The target is a DUF1579 domain-containing protein from Hyphomonas.

Target sequence: MITRLLGTYTGTGTWFEDSGRTCRYVISQTITRTPDGFRFAFHHTFENDDPEVDAVFDMVWSTGPLFLLKAGGTELGRGYVLDGFCHYTVELPGNLVEVSCLKTETGLKVWGSASRNKAGHAIAWTETLTG

Starting minibinder sequence: DDDFEELFDLLEDIFLPLGVSSFALLVIMNVVMFAPDGSEVKYRVHDGDTLYRFKIYRDGDTITLTIESNNDTDPEVYTYTLP

This is the structural model for those sequences.
């Protein structure tokens, strides 16, 4: 269930491109309950010139451990939460995004990947958070 | 339907030439797609001495993108409607 993942976390991550470029970043992140699901909120500060990013994603429970991400009523993402582990995918135009998040003894371990977009690169990332 | 594809094409066409990484752009695209109603996000991107400010606001089925810079007082505004 989501209870094991709830909390406020801080830490760092690193992204990698298929070009060979890489960058470290600082993360703060919260996971909270909503009336029909849970909210995933974070802030990224990059060591390069990338803009800082704030994000809020509301996941909506579907059946059992399953949840959805919707845009304008359209399901574009889906995932599950089991035993302190969360995994989801998102389909964007030209991109498939996969994210995994695991509750550890001291916080969270997160990793993900995305396919090549139209003009960009395939990417992967890992994050280690404490909270 | 096609409004999201046009918005993503615009975001790619703007941010990639400004040197924004594929990772940061990916996060921005997901933020835009899944932002809660009434939410607002802002991005600041430097290109040399020019500072661009982006604002993305979600109001019901409407997404508004505003682009300003320190070198141009006339903001560009784009509006997209969810299906």
């Amino acid at each position: 269930m989501i209870t094991r993942l709830l909390g406020t976390y801080t830490g760092t991550g690193t992204w990698f491109e298929d070009s060979g470029r890489t960058c470290r970043y600082v993360i703060s992140q919260t996971i909270t309950r909503t009336p029909d699901g849970f909210r995933f909120a974070f802030h990224h500060t990059f060591e390069n010139d990338d803009p800082e990013v704030d994000a809020v994603f509301d996941m909506v429970w579907s059946t059992g451990p399953l949840f959805l991400l919707k845009a304008g009523g359209t399901e574009l993402g889906r995932g599950y939460v089991l035993d302190g582990f969360c995994h989801y995918t998102v389909e964007l135009p030209g991109n498939l995004v996969e994210v995994s998040c695991l509750k550890t003894e001291t916080g969270l371990k997160v990793w993900g990947s995305a396919s090549r977009n139209k003009a960009g690169h395939a990417i992967a990332w890992t994050e280690t958070l404490t909270g | 339907d096609d409004d999201f594809e046009e918005l993503f094409d615009l975001l790619e066409d703007i941010f990639l030439p400004l040197g924004v990484s594929s990772f940061a752009l990916l996060v921005i695209m997901n933020v835009v797609m899944f932002a809660p109603d009434g939410s607002e996000v802002k991005y600041r991107v430097h290109d040399g001495d020019t500072l661009y400010r982006f604002k993305i606001y979600r109001d019901g089925d409407t997404i508004t993108l505003t682009i300003e810079s320190n070198n141009d007082t006339d903001p560009e505004v784009y509006t997209y409607t969810l299906p």

All structures and binding outcomes here are computed predictions, and none comes from an experiment.

## Variant 1: L26V, A35I

With L26V and A35I, the modelled interaction gets stronger. In the binder's second helix, L26 lies against target V97, A114, I123 and W125, while the shorter valine keeps only A114 and I123. In the following loop, A35 grazes target V56, I35 finds no lasting partner, and binder P36 loses its hold on V56. Contacts are only lost, so they do not explain the gain. This variant becomes the incumbent.

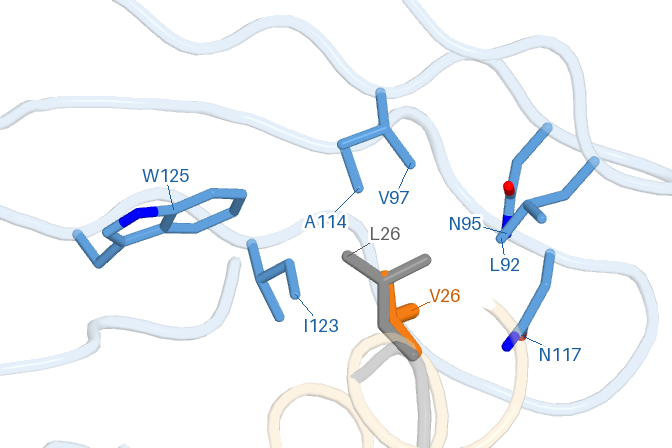
L26V near target V97, A114, I123 and W125, with the old side chain in gray, the new one in orange and target residues in blue. Each close-up shows one of several predicted models, with close polar atoms joined by dashes; the text goes by what most predictions agree on, which may be fewer bonds.

## Variant 2: A24K, V27H

A24K and V27H, both in the second helix, are predicted to bind far worse. In the incumbent, A24 sits against target F46 and D50, and V27 against target F42 and V53. The variant cannot be placed reliably, so its contacts are unknown. Larger polar side chains may crowd this partly nonpolar surface, but neither mutation can be singled out. The incumbent stays.

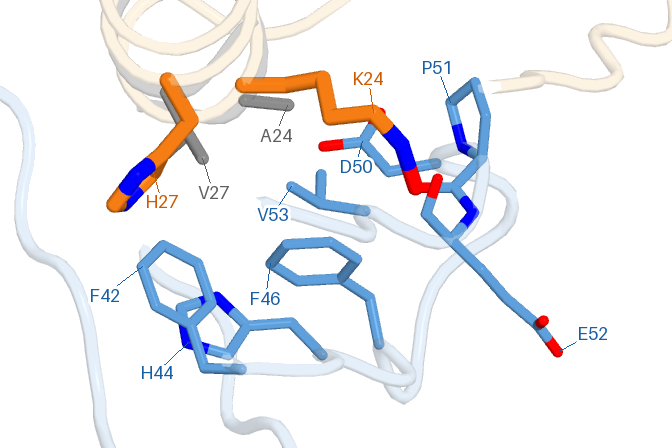
A24K and V27H beside target F42, F46, D50 and V53.

## Variant 3: F4N, S22N, F34Y

The combination of F4N, S22N and F34Y ranks worse and is dropped. Position 4, in the first helix, is marginal before and after. At the start of the second helix, N22 trades serine's hydrogen bond to the target H121 backbone for bonds to target E17 and N117. Further along, Y34 keeps most of phenylalanine's nonpolar neighbours but loses target V90. A hydroxyl may be unwelcome in that greasy pocket, though the other mutations could also contribute.

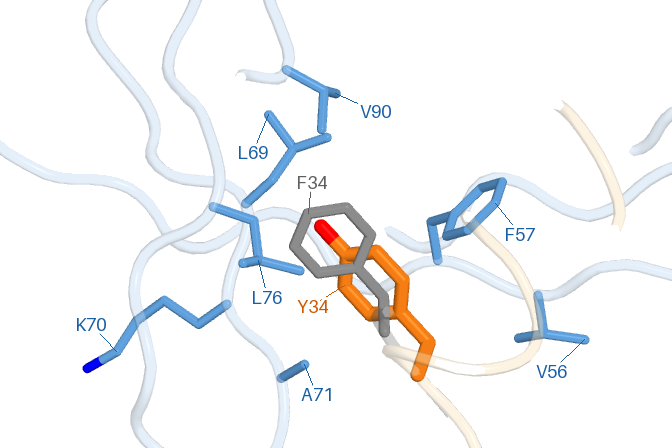
F34Y among target F57, L69, K70, A71, L76 and V90.

## Variant 4: V27K, N30M, M33A

Together, V27K, N30M and M33A are expected to enhance affinity. All lie in the second helix. N30 touches only target F57, whereas methionine also reaches V90 and V97, a plausible match of a flexible nonpolar chain to a hydrophobic patch. K27 keeps valine's contact with target F42 and exchanges V53 for W125. A33 largely withdraws from target A71, L76 and L92, and binder F4 now settles against L76. The credit cannot be divided, and all three mutations enter the incumbent.

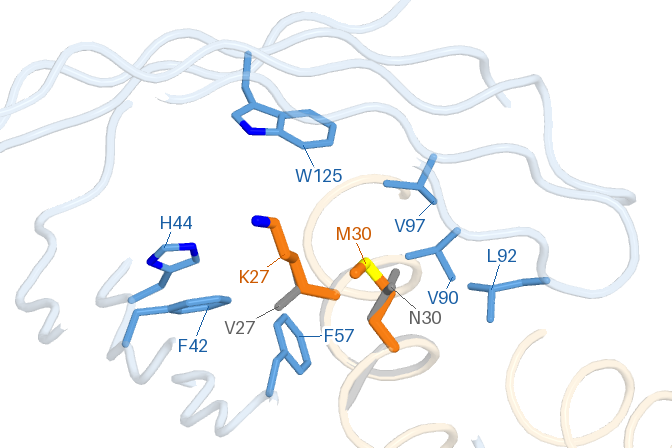
N30M and V27K with target F42, F57, V90, V97 and W125.

## Variant 5: M29K, P36E

M29K with P36E leaves predicted binding essentially unchanged. In the second helix, methionine's contact with target L92 gives way to a lysine hydrogen bond with target N95. In the loop, P36 has no stable partner, while E36 forms a salt bridge with target R39 but also approaches the like-charged target D58. Gains and costs may cancel, and the incumbent is kept.

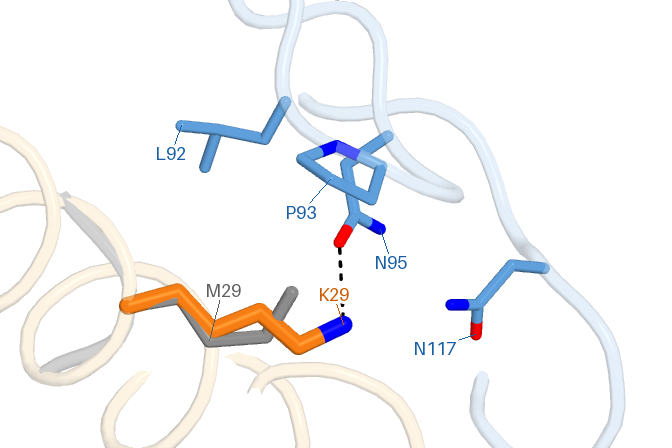
M29K near target L92 and N95.

## Variant 6: F23I, I28E, F34W

The variant carrying F23I, I28E and F34W comes out far behind in the prediction. It has no dependable docked position, so only the old contacts can be read. Binder F23 fills a largely aromatic pocket of target W15, Y25, H44, F46, I123 and W125, F34 occupies the pocket around target F57 and L69, and I28 skims target P51 and V53. Reshaping both aromatic anchors at once may be too disruptive. Nothing is carried forward.

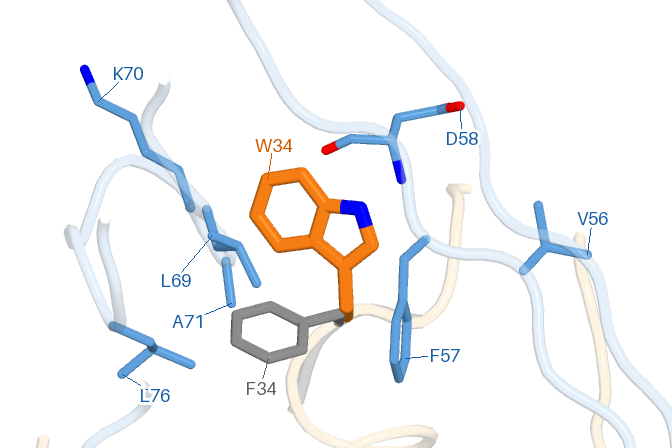
F34W beside target F57, L69, K70 and L76.

## Variant 7: V20I, V31I, F34W

V20I, V31I and F34W are expected to reduce affinity sharply. Loop residue 20 still rests on target P51, and helix residue 31 on target A55. W34 retains phenylalanine's partners and adds target A71 and a hydrogen bond to the K70 backbone, while binder K27 loses target W125 and binder P83 loses target T74. Extra bulk may unseat the helix despite the local gains. The incumbent stands.

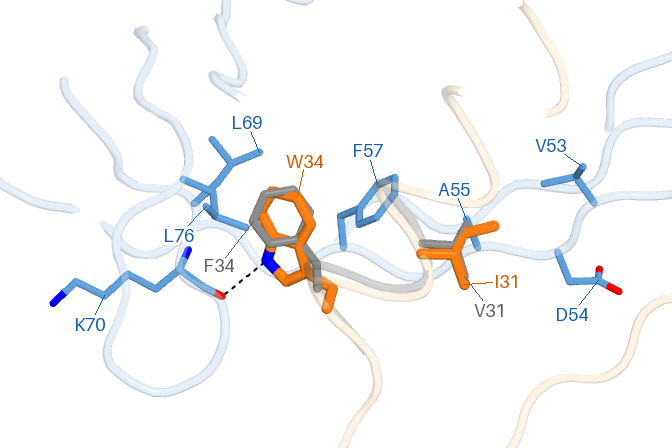
F34W and V31I with target A55, F57, L69, K70 and L76.

## Variant 8: F23E, V31K

With F23E and V31K, the modelled interaction gets much weaker. E23 stays in phenylalanine's pocket but loses target Y25 and H44, and burying a carboxylate among rings is probably costly. K31 keeps valine's contact with target A55 and adds a hydrogen bond to the target D54 backbone. Between them, binder K27 parts from target F42 and W125. Both mutations are discarded.

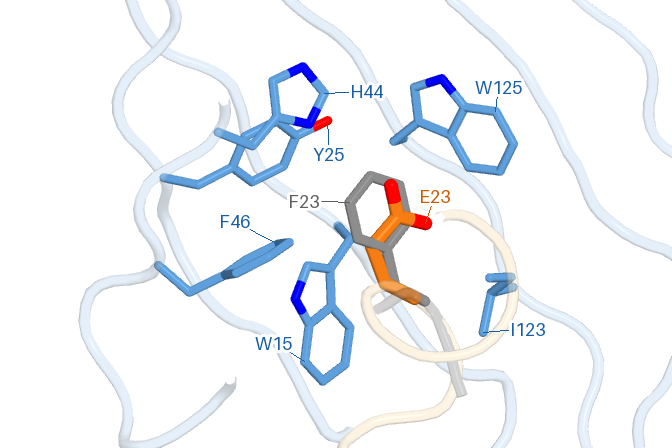
F23E among target W15, Y25, H44, F46, I123 and W125.

## Variant 9: I28W, A33Y

I28W plus A33Y ranks far worse than the incumbent, which stays. W28 merely brushes target E52, in place of isoleucine's light touch on P51 and V53. Y33 presses against target L76, L92 and P93, where alanine hardly reaches, and binder F4 loses L76. The tyrosine may compete with the first helix for space, although the tryptophan could be just as responsible.

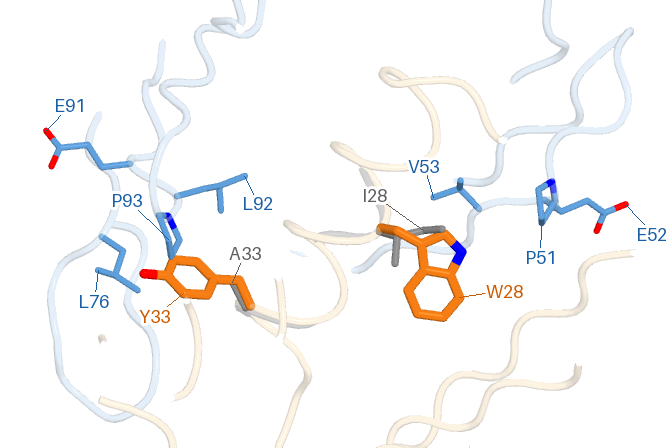
A33Y and I28W near target P51, E52, V53, L76, L92 and P93.

## Variant 10: S21M, I28L, V45A

S21M, I28L and V45A are predicted to bind worse and are set aside. In the loop before the second helix, M21 keeps the backbone hydrogen bond to target D50 and reaches target R21, but lacks serine's side-chain bond to D50. L28 sits more firmly on target V53 than isoleucine does. In the binder's first strand, A45 gives up valine's contact with target P51, and binder Y43 loses P51 too. Uncovering that proline is one possible cost.

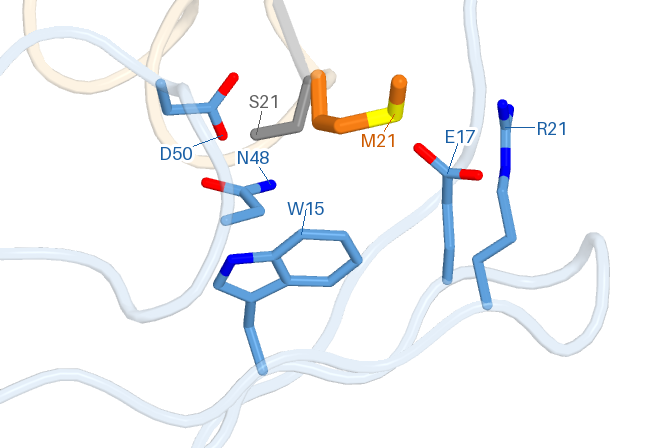
S21M beside target W15, R21 and D50.

## Variant 11: V31A, T73P

The pair V31A and T73P comes out ahead in the prediction and becomes the incumbent. Alanine keeps valine's contact with target A55, while binder I28 gains target V53 and binder Y43 loses target P51. A small residue at 31 may let the helix sit closer, consistent with the poor showing of the variants carrying isoleucine or lysine there. Loop position 73 makes no lasting target contact either way, but proline could help by stiffening the binder.

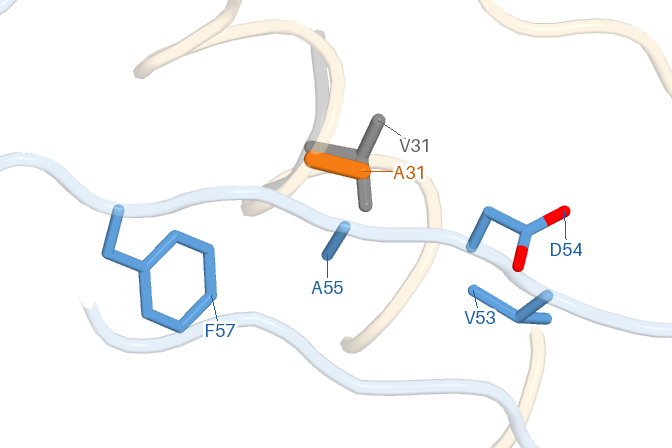
V31A facing target V53, D54, A55 and F57.

## Variant 12: V20I, S22D, Y43F

The modelled interaction weakens with V20I, S22D and Y43F. I20 meets target P51 as valine does. D22 gains a salt bridge with target R116, but loses serine's hydrogen bond to the target H121 backbone and brings its negative charge close to target E17. In the first strand, F43 only grazes target V53, on which tyrosine rests. Repulsion and looser packing may outweigh the new bridge. The incumbent is retained.

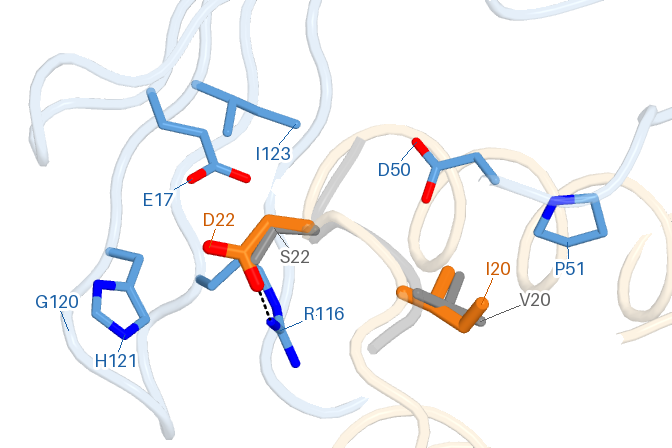
S22D and V20I near target E17, P51, R116 and H121.

## Variant 13: M30W, V45L

M30W with V45L is expected to reduce affinity, so neither is kept. W30 holds methionine's contacts with target F57, V90 and V97 and extends to L69 and Y88. L45, like valine, lies on target P51. These contacts do not account for the drop, though a rigid indole may fit less comfortably than a flexible methionine.

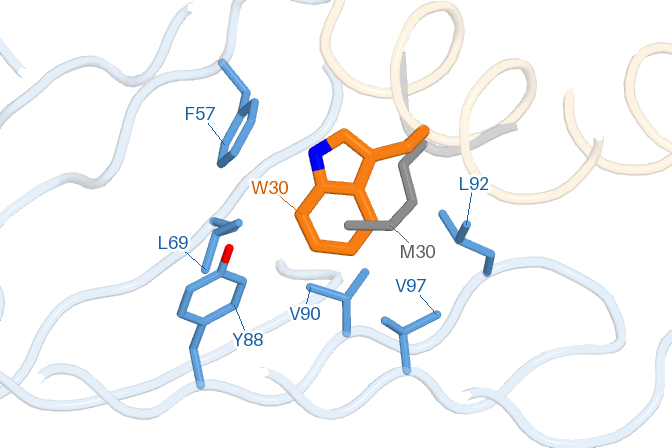
M30W among target F57, L69, Y88, V90 and V97.

## Variant 14: V20N, K27R

V20N and K27R fall behind the incumbent in the prediction and are dropped. Asparagine replaces valine's nonpolar contact on target P51 with glancing ones around that loop. In the current incumbent, K27 lies against target F42, H44 and W125 and hydrogen bonds to H44. Arginine keeps the charge but loses W125 and the bond. Either the bulkier tip at 27 or the looser loop could explain the result.

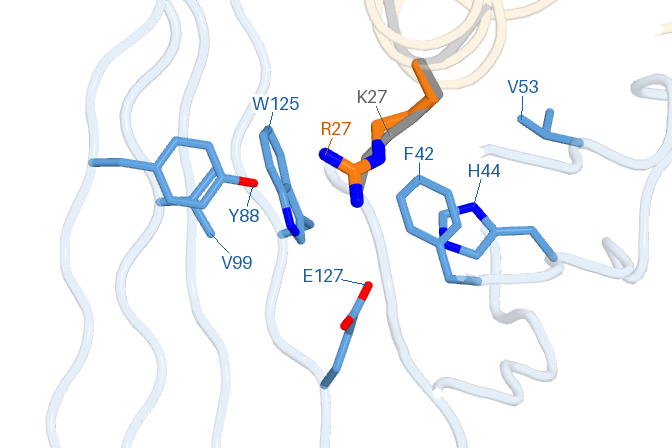
K27R near target F42, H44 and W125.

## Variant 15: S21G, K27N

S21G with K27N ranks about level with the incumbent, which remains in place. G21 keeps the backbone hydrogen bond to target D50, shedding serine's side-chain bond and its contact with target W15. N27 touches only target F42, and binder S22 switches from target H121 to hydrogen bonds with E17 and N117. Unless these changes offset one another, the side-chain hydrogen bonds of S21 and K27 appear dispensable.

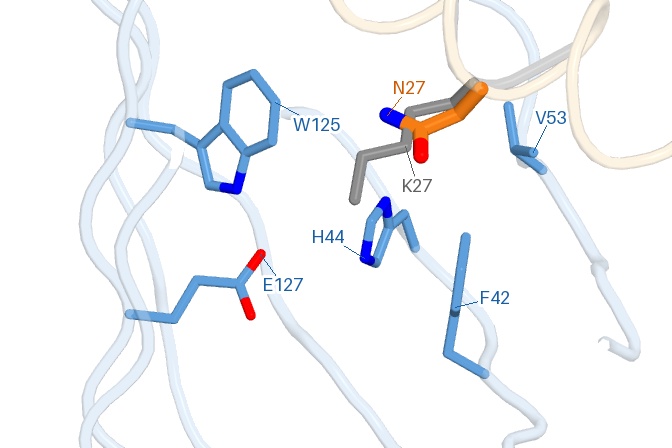
K27N beside target F42, H44 and W125.

## Variant 16: F34W, L82I

The variant with F34W and L82I is predicted to bind worse. Tryptophan again adds target A71 and a hydrogen bond to the K70 backbone, but binder M30 loses target V90 and binder P36 loses target V56. Near the binder's C terminus, I82 abandons leucine's contact with target G72, and binder P83 loses target T74. Every variant with W34 fares poorly, suggesting an oversized ring, although it never appears alone. The incumbent holds.

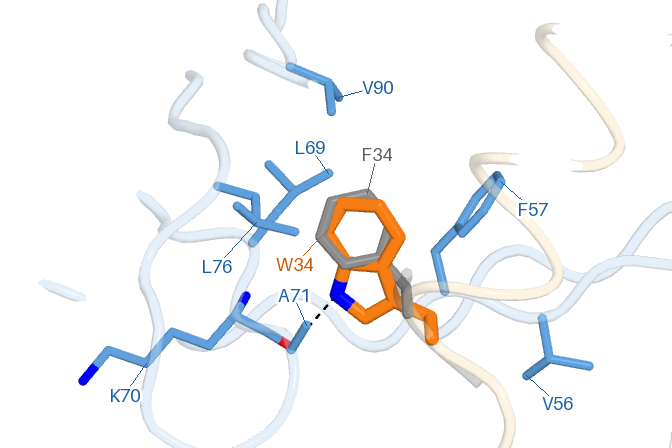
F34W among target F57, L69, K70, A71, L76 and V90.

## Variant 17: F23Y, R58W

F23Y and R58W rank worse and are not adopted. Y23 preserves phenylalanine's packing and adds hydrogen bonds to target Y25, H44 and E127, while binder K27 loses target F42. In the second strand, R58 grazes target G72 and W58 has no lasting contact, and binder L82 also loses G72. The new bonds may not repay burial of the hydroxyl, or the tryptophan may disturb the binder's edge.

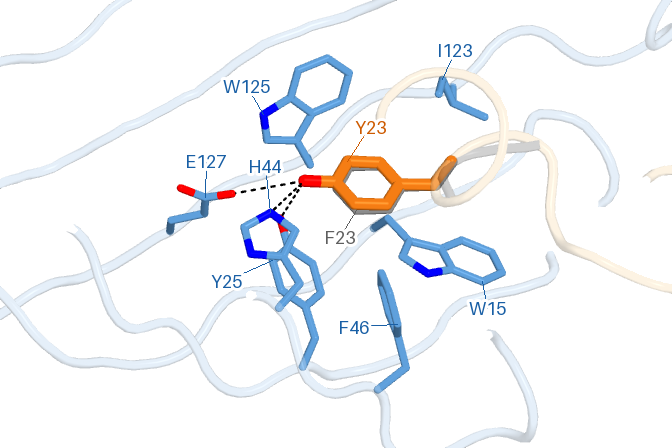
F23Y with target W15, Y25, H44, F46, W125 and E127.

## The final design

The best design is variant 11, carrying L26V, V27K, N30M, V31A, M33A, A35I and T73P. It ranks far better than the start, and its interface is predicted with confidence.

Final sequence: DDDFEELFDLLEDIFLPLGVSSFALVKIMMAVAFIPDGSEVKYRVHDGDTLYRFKIYRDGDTITLTIESNNDPDPEVYTYTLP

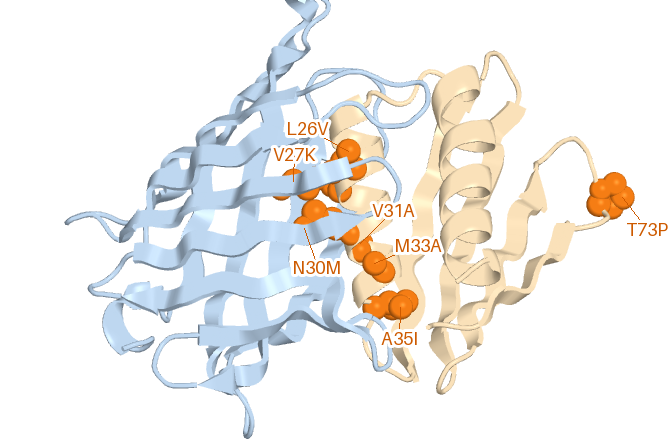
The whole final complex, with the target in pale blue, the binder in pale orange and side chains that differ from the start as orange spheres.

## What the predictions favor

The predictions favor a helix laid across the target's strands and anchored by two phenylalanines. Binder F23 fills the pocket around target W15, F46 and W125, and binder F34 the one around target F57, L69 and L76. Every variant replacing either ranks worse, though always alongside other mutations.

Between the anchors, the favored binder has valine at 26, a flexible methionine at 30 against target F57, V90 and V97, and alanines at 24, 31 and 33. Position 27 appears to accept lysine or asparagine, whereas variants with histidine or arginine fall behind. At the edges, the best design keeps binder V20 and V45 on target P51, the S21 backbone bonded to target D50, a small neutral S22, and L82 on target G72. Its D9 and D13 form salt bridges with target K118, but their contribution is untested.

The changes to avoid are added bulk along the helix's contact face, charges or hydroxyls in the anchor pockets, and probably an acid beside target E17. Extra hydrogen bonds and contacts often accompany weaker predicted binding here, so fit seems to matter more than their number.